The binder, an antibody Fv, covered a largely helical surface of thymidylate kinase from Clavibacter michiganensis subsp. michiganensis, where acidic side chains lay among small and aliphatic residues and a few arginines. All structures and binding outcomes described here came from computation, and none was measured.

Target sequence: MTGVFITLEGGDGVGKSTQSALLRGWLEDEGHEVVVTREPGGSELGVEIREIVLHRRGHIAPRAEALLYAADRAHHVETVVRPALDRGAVVLQDRYLDSSVAYQGAGRVLDAGEIRELSLWAAQGLLPDLTVLLDLDQAAARVRLDAARTRFDRLESERADFHERVRQAFLGLAGAEPERFLVVDAARPREEIAAAIRTRAQALIAAGASA

Starting design: VH: QVQLQESGAELVRPGASVKLSCKASGYTSTSSSMNWVKQRPGQGLEWIGNISLMLDRINYNQKFKDKATLTVDKSSNTAYIQLSSPTSEDSAVYYCTRNYGLESYWGQGTTLTVSA VL: DIQLTQSPALMSASPGEKVTMTCSASSSAVFMYWYQQKPRSSPKPWIYLASNLASGVPARFSGSGSGTSYSLTISSMEAEDAATYYCQQDQNLRWTFGGGTKLELK

Numbering ran sequentially along each chain rather than by an antibody scheme. Binder residues are marked VH or VL, and unmarked residues belong to the target.

In the starting model, VH S33 hydrogen-bonded to D111 and E114, VH S52 to E114, and the backbone of VH G101 to that of V109, L110 and A112. VH R57 formed a salt bridge with E117, while VL F31 and VL L93 lay along the helix spanning A112 to E117. This design was the first lead.

## Design 1

The VH S32Y/S52A/L55I plus VL F31V variant was assessed, and the predicted verdict was strongly detrimental. No reliable pose emerged. Alanine removed the hydroxyl through which VH S52 bonded to E114, and valine shrank the cover that VL F31 gave A112, G113 and R116. Either loss could have mattered, as could the swaps at VH S32, which grazed D111 and E114, and VH L55, which met L118.

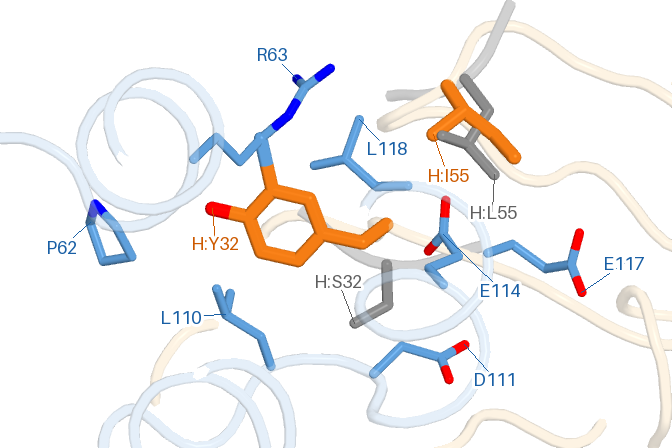
VH L55I and S32Y near target R63, D111, E114 and L118, with old side chains gray, new ones orange and target residues blue. Here and below, any dashes link polar atoms that lie close in one sampled model; some don't hold up in repeat predictions, and the text doesn't count them.

## Design 2

Benchmarked against the current lead, VH Y100P ranked far lower for predicted binding. The complex could not be modelled with confidence. The tyrosine had only brushed V109 and L110, so its contacts did not explain the result. Proline restricts the backbone and may have disturbed neighboring VH G101 in this version of CDR-H3.

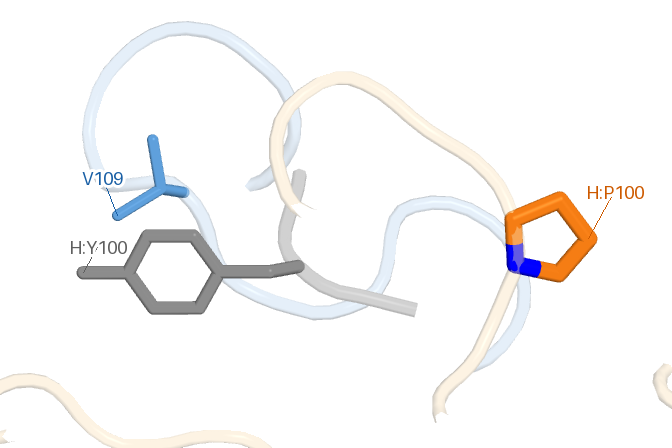
VH Y100P beside target V109, overlaid on the earlier pose.

## Design 3

For VH M54L, computed binding was stronger than that of the current lead. Methionine had rested against R63, E114 and I115, whereas leucine met L67 and E114, and VH S52 settled more closely against E114. A shorter, less flexible hydrophobic side chain may have seated CDR-H2 better. This variant became the lead.

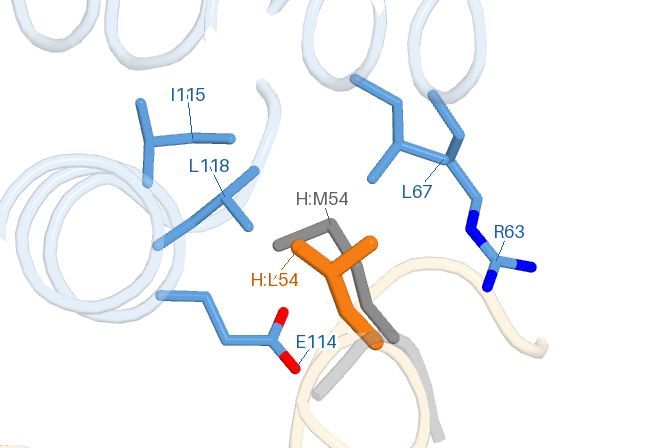
VH M54L among target R63, L67, E114, I115 and L118.

## Design 4

Under VH Y100P/E103T plus VL Q91R, predicted binding was better, and all three swaps were carried forward. VH P100 now lay against V109. VH position 103 had no persistent contact before or after, and VL R91 brought a like charge near R116. VH S33, VL V30 and VL N52 gained contacts with D111, R116 and Q168 respectively, while VH N99 left D111 and VL S66 left P178.

The charge changes may have suited this acidic surface, but no swap was isolated. The contrast with design 2 suggested that the proline's effect depended on the surrounding sequence.

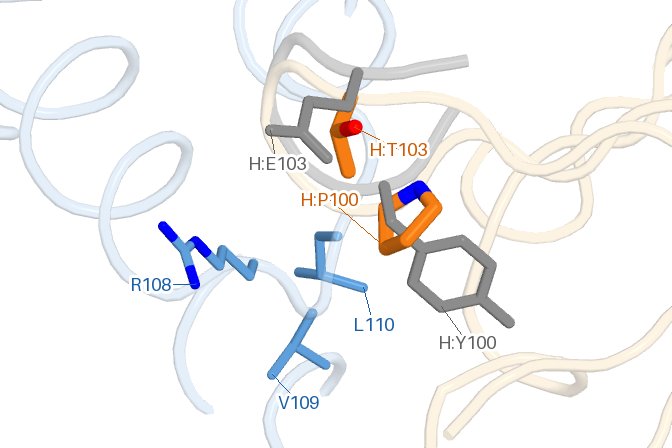
VH Y100P and E103T near target R108, V109 and L110.

## Design 5

Assessment of VH L53F/L102F plus VL A29V/V30G returned a strongly detrimental prediction. The model found no dependable placement. In the lead, the VH L53 backbone bonded to R63 and E114, VH L102 sat against G105 and A112, and VL A29 grazed A176. Glycine removed the side chain with which VL V30 met R116, but the four effects could not be separated.

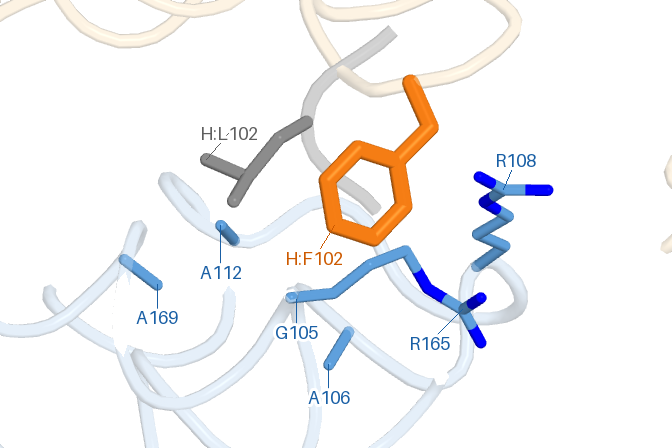
VH L102F near target G105, A106, A112 and A169, overlaid on the earlier pose.

## Design 6

Compared with the current lead, VH S52R plus VL F31A/N52S ranked much lower in computed binding, with no trustworthy pose. Although arginine complements glutamate in charge, it may have been too long for the spot where VH S52 bonded to E114. Alanine also removed the VL F31 ring from V101, A112, G113 and R116, and serine shortened the side chain with which VL N52 reached Q168.

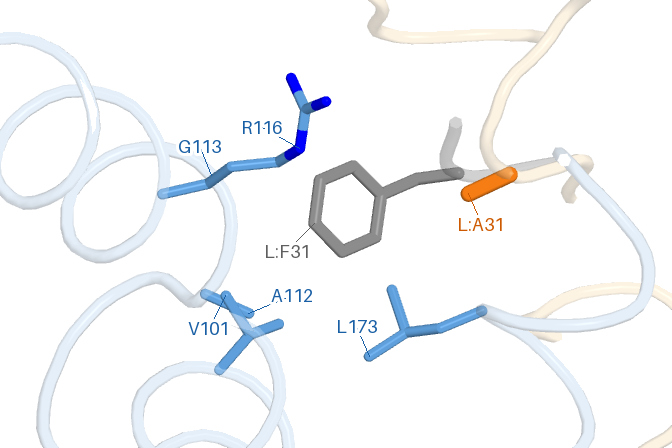
VL F31A near target V101, A112, G113 and R116, overlaid on the earlier pose.

## Design 7

The modelled binding of VH Y27Q/S31W plus VL L93H was far weaker than that of the current lead. Its placement was uncertain. VH Y27 had made no lasting contact, and VH S31 had only skimmed V109, L110 and E114. Tryptophan may have crowded that edge, or polar histidine may have fitted poorly where VL L93 lay across G113, E114 and E117.

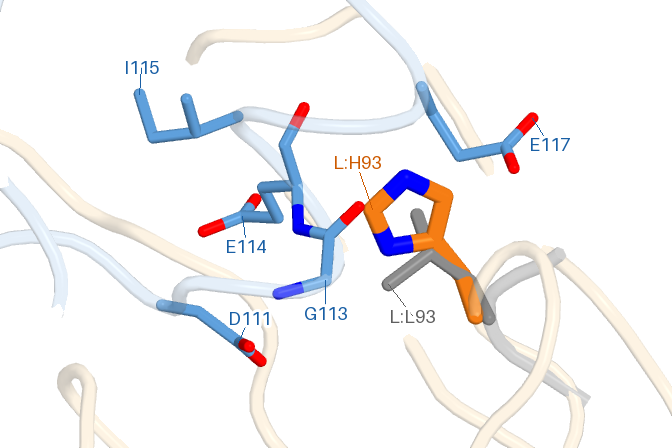
VL L93H near target G113, E114 and E117, overlaid on the earlier pose.

## Design 8

With VH S31D/L53F plus VL N92L, binding was predicted to be much worse. VH D31 made only glancing contact with R63, and VL L92 met E117 as the asparagine had. VH position 53 lost its backbone hydrogen bonds to R63 and E114, and VH S33 lost close packing against D111 and E114. The phenylalanine may have displaced the VH loops, a cost that relieving the like-charge contact between VL R91 and R116 evidently did not offset.

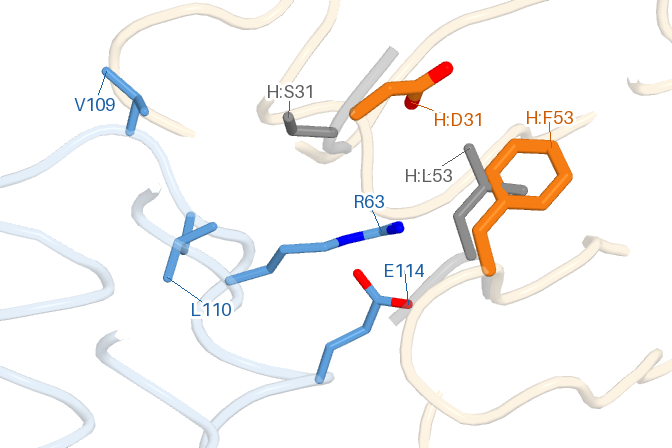
VH S31D and L53F near target R63, V109, L110 and E114.

## Design 9

The VH S31D/L102F plus VL A29V/A54L variant was evaluated, and the computed verdict was beneficial. It became the lead. VH D31 lay against the oppositely charged R63. VH F102 met V101, A106 and A112 where leucine had met G105 and A112, plausibly filling this nonpolar patch more fully. Neither new VL residue held a steady contact.

VH G101 gained a backbone bond to V109, VL V30 reached E177 and VL L49 reached L173, while contacts lapsed between VH S33 and D111, VH L55 and E117, and VL F31 and V101. No single swap could be credited, but those shared with designs 5 and 8 were tolerated here, shifting suspicion toward their earlier partners, notably VH L53F.

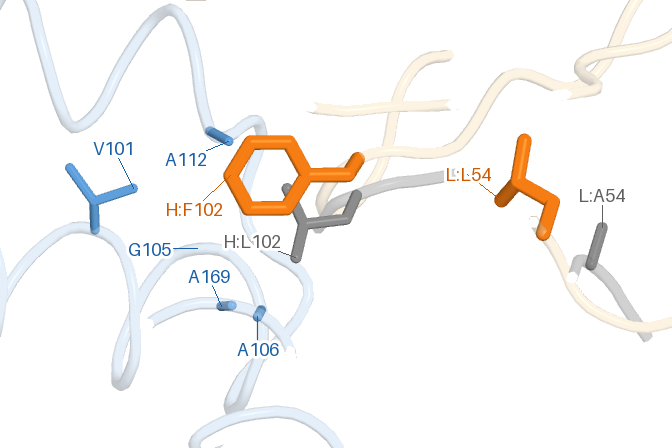
VH L102F and VL A54L, shown with target V101, G105, A106, A112 and A169.

## Design 10

Set against the current lead, VH S52R/L53F/L54Y ranked far lower for expected binding. No credible complex was obtained. All three swaps enlarged side chains in CDR-H2, where VH S52 had bonded to E114, the VH L53 backbone had bonded to R63, and VH L54 had touched both. Crowding was a plausible cause.

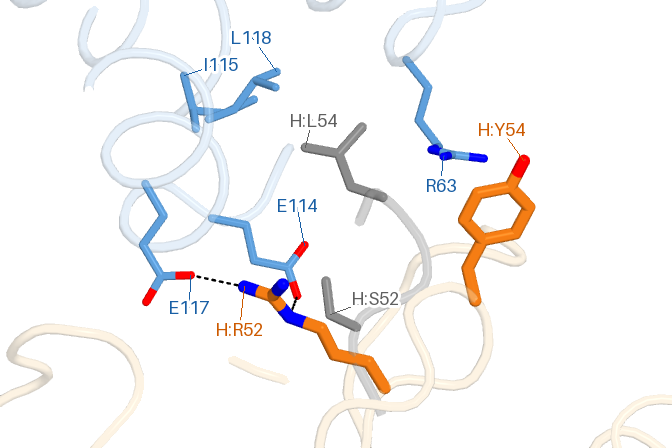
VH S52R and L54Y near target R63, E114, I115 and L118.

## Design 11

For VL F31K, predicted binding was much weaker than that of the current lead, and no pose was well defined. This lone swap replaced a flat ring lying over A112, G113 and R116 with a flexible, positive side chain. Glycine leaves a helix surface open to an aromatic face, so lysine probably lost that fit and may also have repelled R116. The result agreed with the multi-swap designs carrying valine or alanine here.

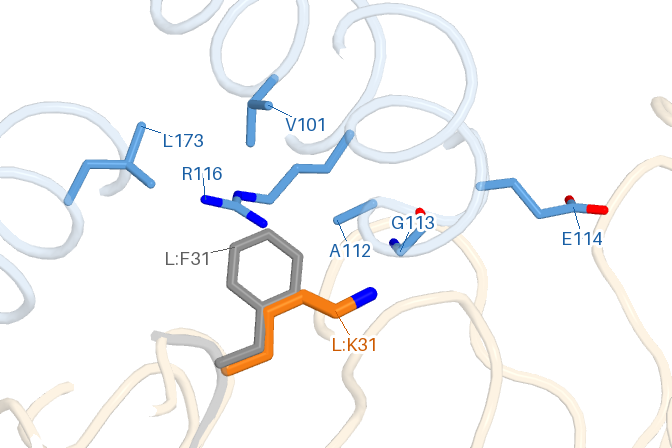
VL F31K near target A112, G113 and R116, overlaid on the earlier pose.

## Design 12

Under VH S32H/L55I/G101M, computed binding was worse. The Fv adopted a different pose, with VH H32 against P189, VH I55 against A140 and A187, and VH M101 against E192 and A195. These positions had previously faced D111 and E114, L118, and the V109 to A112 backbone, respectively. A side chain at VH position 101 may have blocked the close backbone approach that glycine allowed.

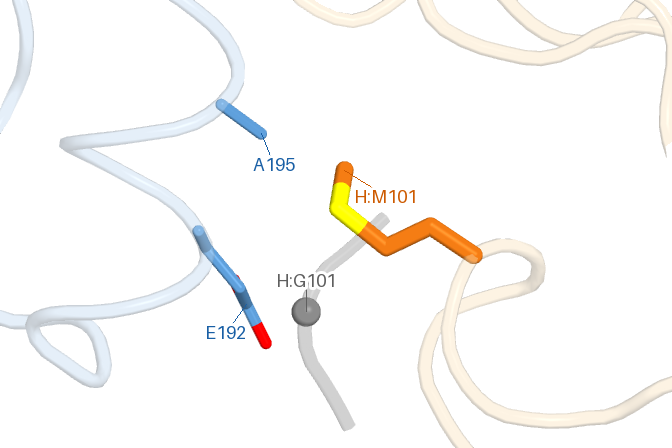
VH G101M near target E192 and A195, with the old binder overlaid on the new pose.

## Design 13

When VH D31R/S33T/S52T plus VL L93Y was assessed, the predicted effect was severely detrimental. The pose was unresolved. Arginine at VH position 31 would have faced the like-charged R63. Both threonines kept a hydroxyl, but their methyl groups may have hindered bonding to D111 and E114, and tyrosine added bulk where VL L93 met G113, E114 and E117.

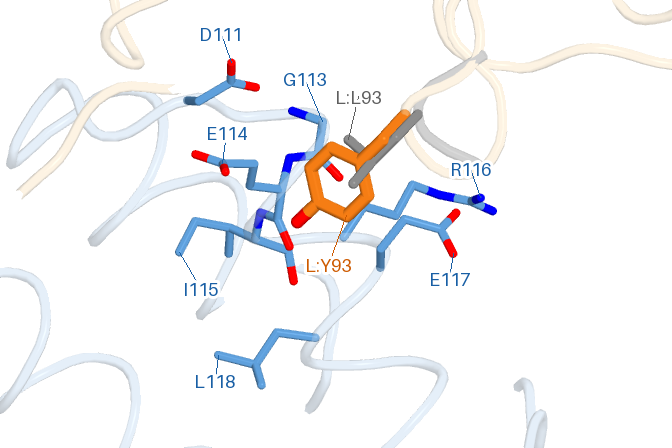
VL L93Y near target G113, E114 and E117, overlaid on the earlier pose.

## Design 14

Relative to the current lead, VH D31F/S33R plus VL L49Y ranked much lower in modelled binding and could not be placed reliably. The swaps removed the acidic partner of R63, replaced the small serine that bonded to D111 and E114, and enlarged the leucine lying against G172 and L173. As in designs 6 and 10, an arginine near target carboxylates did not rescue the variant.

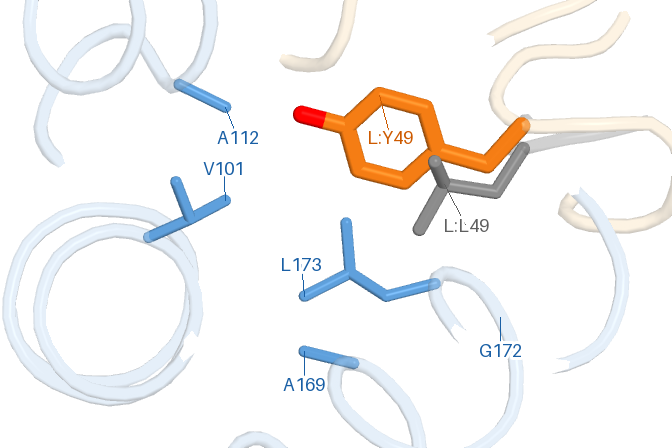
VL L49Y near target V101, A169, G172 and L173.

## Design 15

The computed binding of VH L54S/F102M plus VL N92S was far weaker than that of the current lead. No convincing pose remained. Serine withdrew the bulk of VH L54 from R63 and E114, methionine replaced the ring against V101, A106 and A112, and the VL swap shortened a side chain lying along E117. Lost packing was the likely common theme.

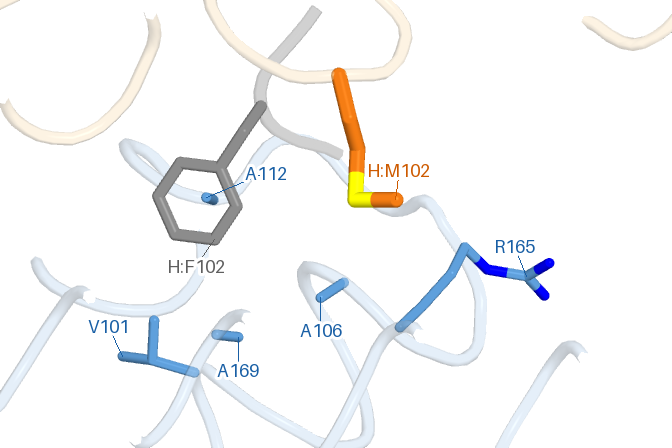
VH F102M near target V101, A106 and A112, overlaid on the earlier pose.

## Design 16

With VH S33E/S52G/L54I/F102G, predicted binding was much worse, and the model gave no dependable complex. Glutamate would have placed a negative charge beside D111 and E114. The glycines removed the hydroxyl that bonded to E114 and the ring that covered V101, A106 and A112, while isoleucine altered the branching next to R63. Any of these could have contributed.

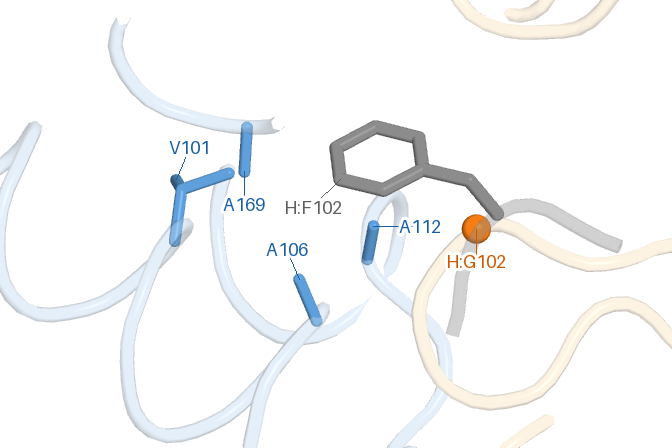
VH F102G near target V101, A106, A112 and A169, overlaid on the earlier pose.

## Final design

Design 9 was the best overall, with a confidently modelled interface and far better predicted binding than the start. It carried VH S31D/M54L/Y100P/L102F/E103T and VL A29V/A54L/Q91R.

Final sequence: VH: QVQLQESGAELVRPGASVKLSCKASGYTSTDSSMNWVKQRPGQGLEWIGNISLLLDRINYNQKFKDKATLTVDKSSNTAYIQLSSPTSEDSAVYYCTRNPGFTSYWGQGTTLTVSA VL: DIQLTQSPALMSASPGEKVTMTCSASSSVVFMYWYQQKPRSSPKPWIYLASNLLSGVPARFSGSGSGTSYSLTISSMEAEDAATYYCQQDRNLRWTFGGGTKLELK

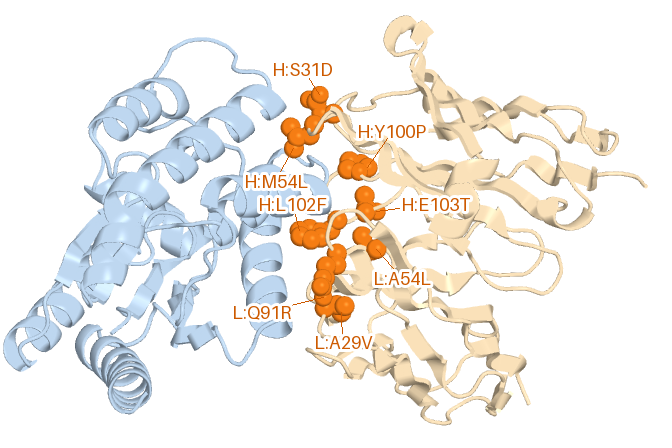
The final complex, with the target pale blue, the binder pale orange and side chains differing from the start as orange spheres.

## Preferences of the target

The predictions favored small hydrogen-bonding residues at the acidic center of the site, with serines at VH 33 and 52 engaging D111 and E114 and glycine at VH 101 pairing with the V109 to A112 backbone. Around these they favored fitted hydrophobic side chains: phenylalanine at VL 31 over A112, G113 and R116, leucine or phenylalanine at VH 102 near A112, and leucines at VH 54 and VL 93 beside E114. Aspartate at VH 31 appeared to suit R63.

They disfavored replacing either serine, even with arginine, adding aromatic bulk at VH 53, and removing the VL F31 ring. Only the preferences for leucine over methionine at VH 54 and phenylalanine over lysine at VL 31 were isolated by single swaps, and the others were inferred from combinations. Proline at VH 100 was disfavored alone and accepted only alongside other changes.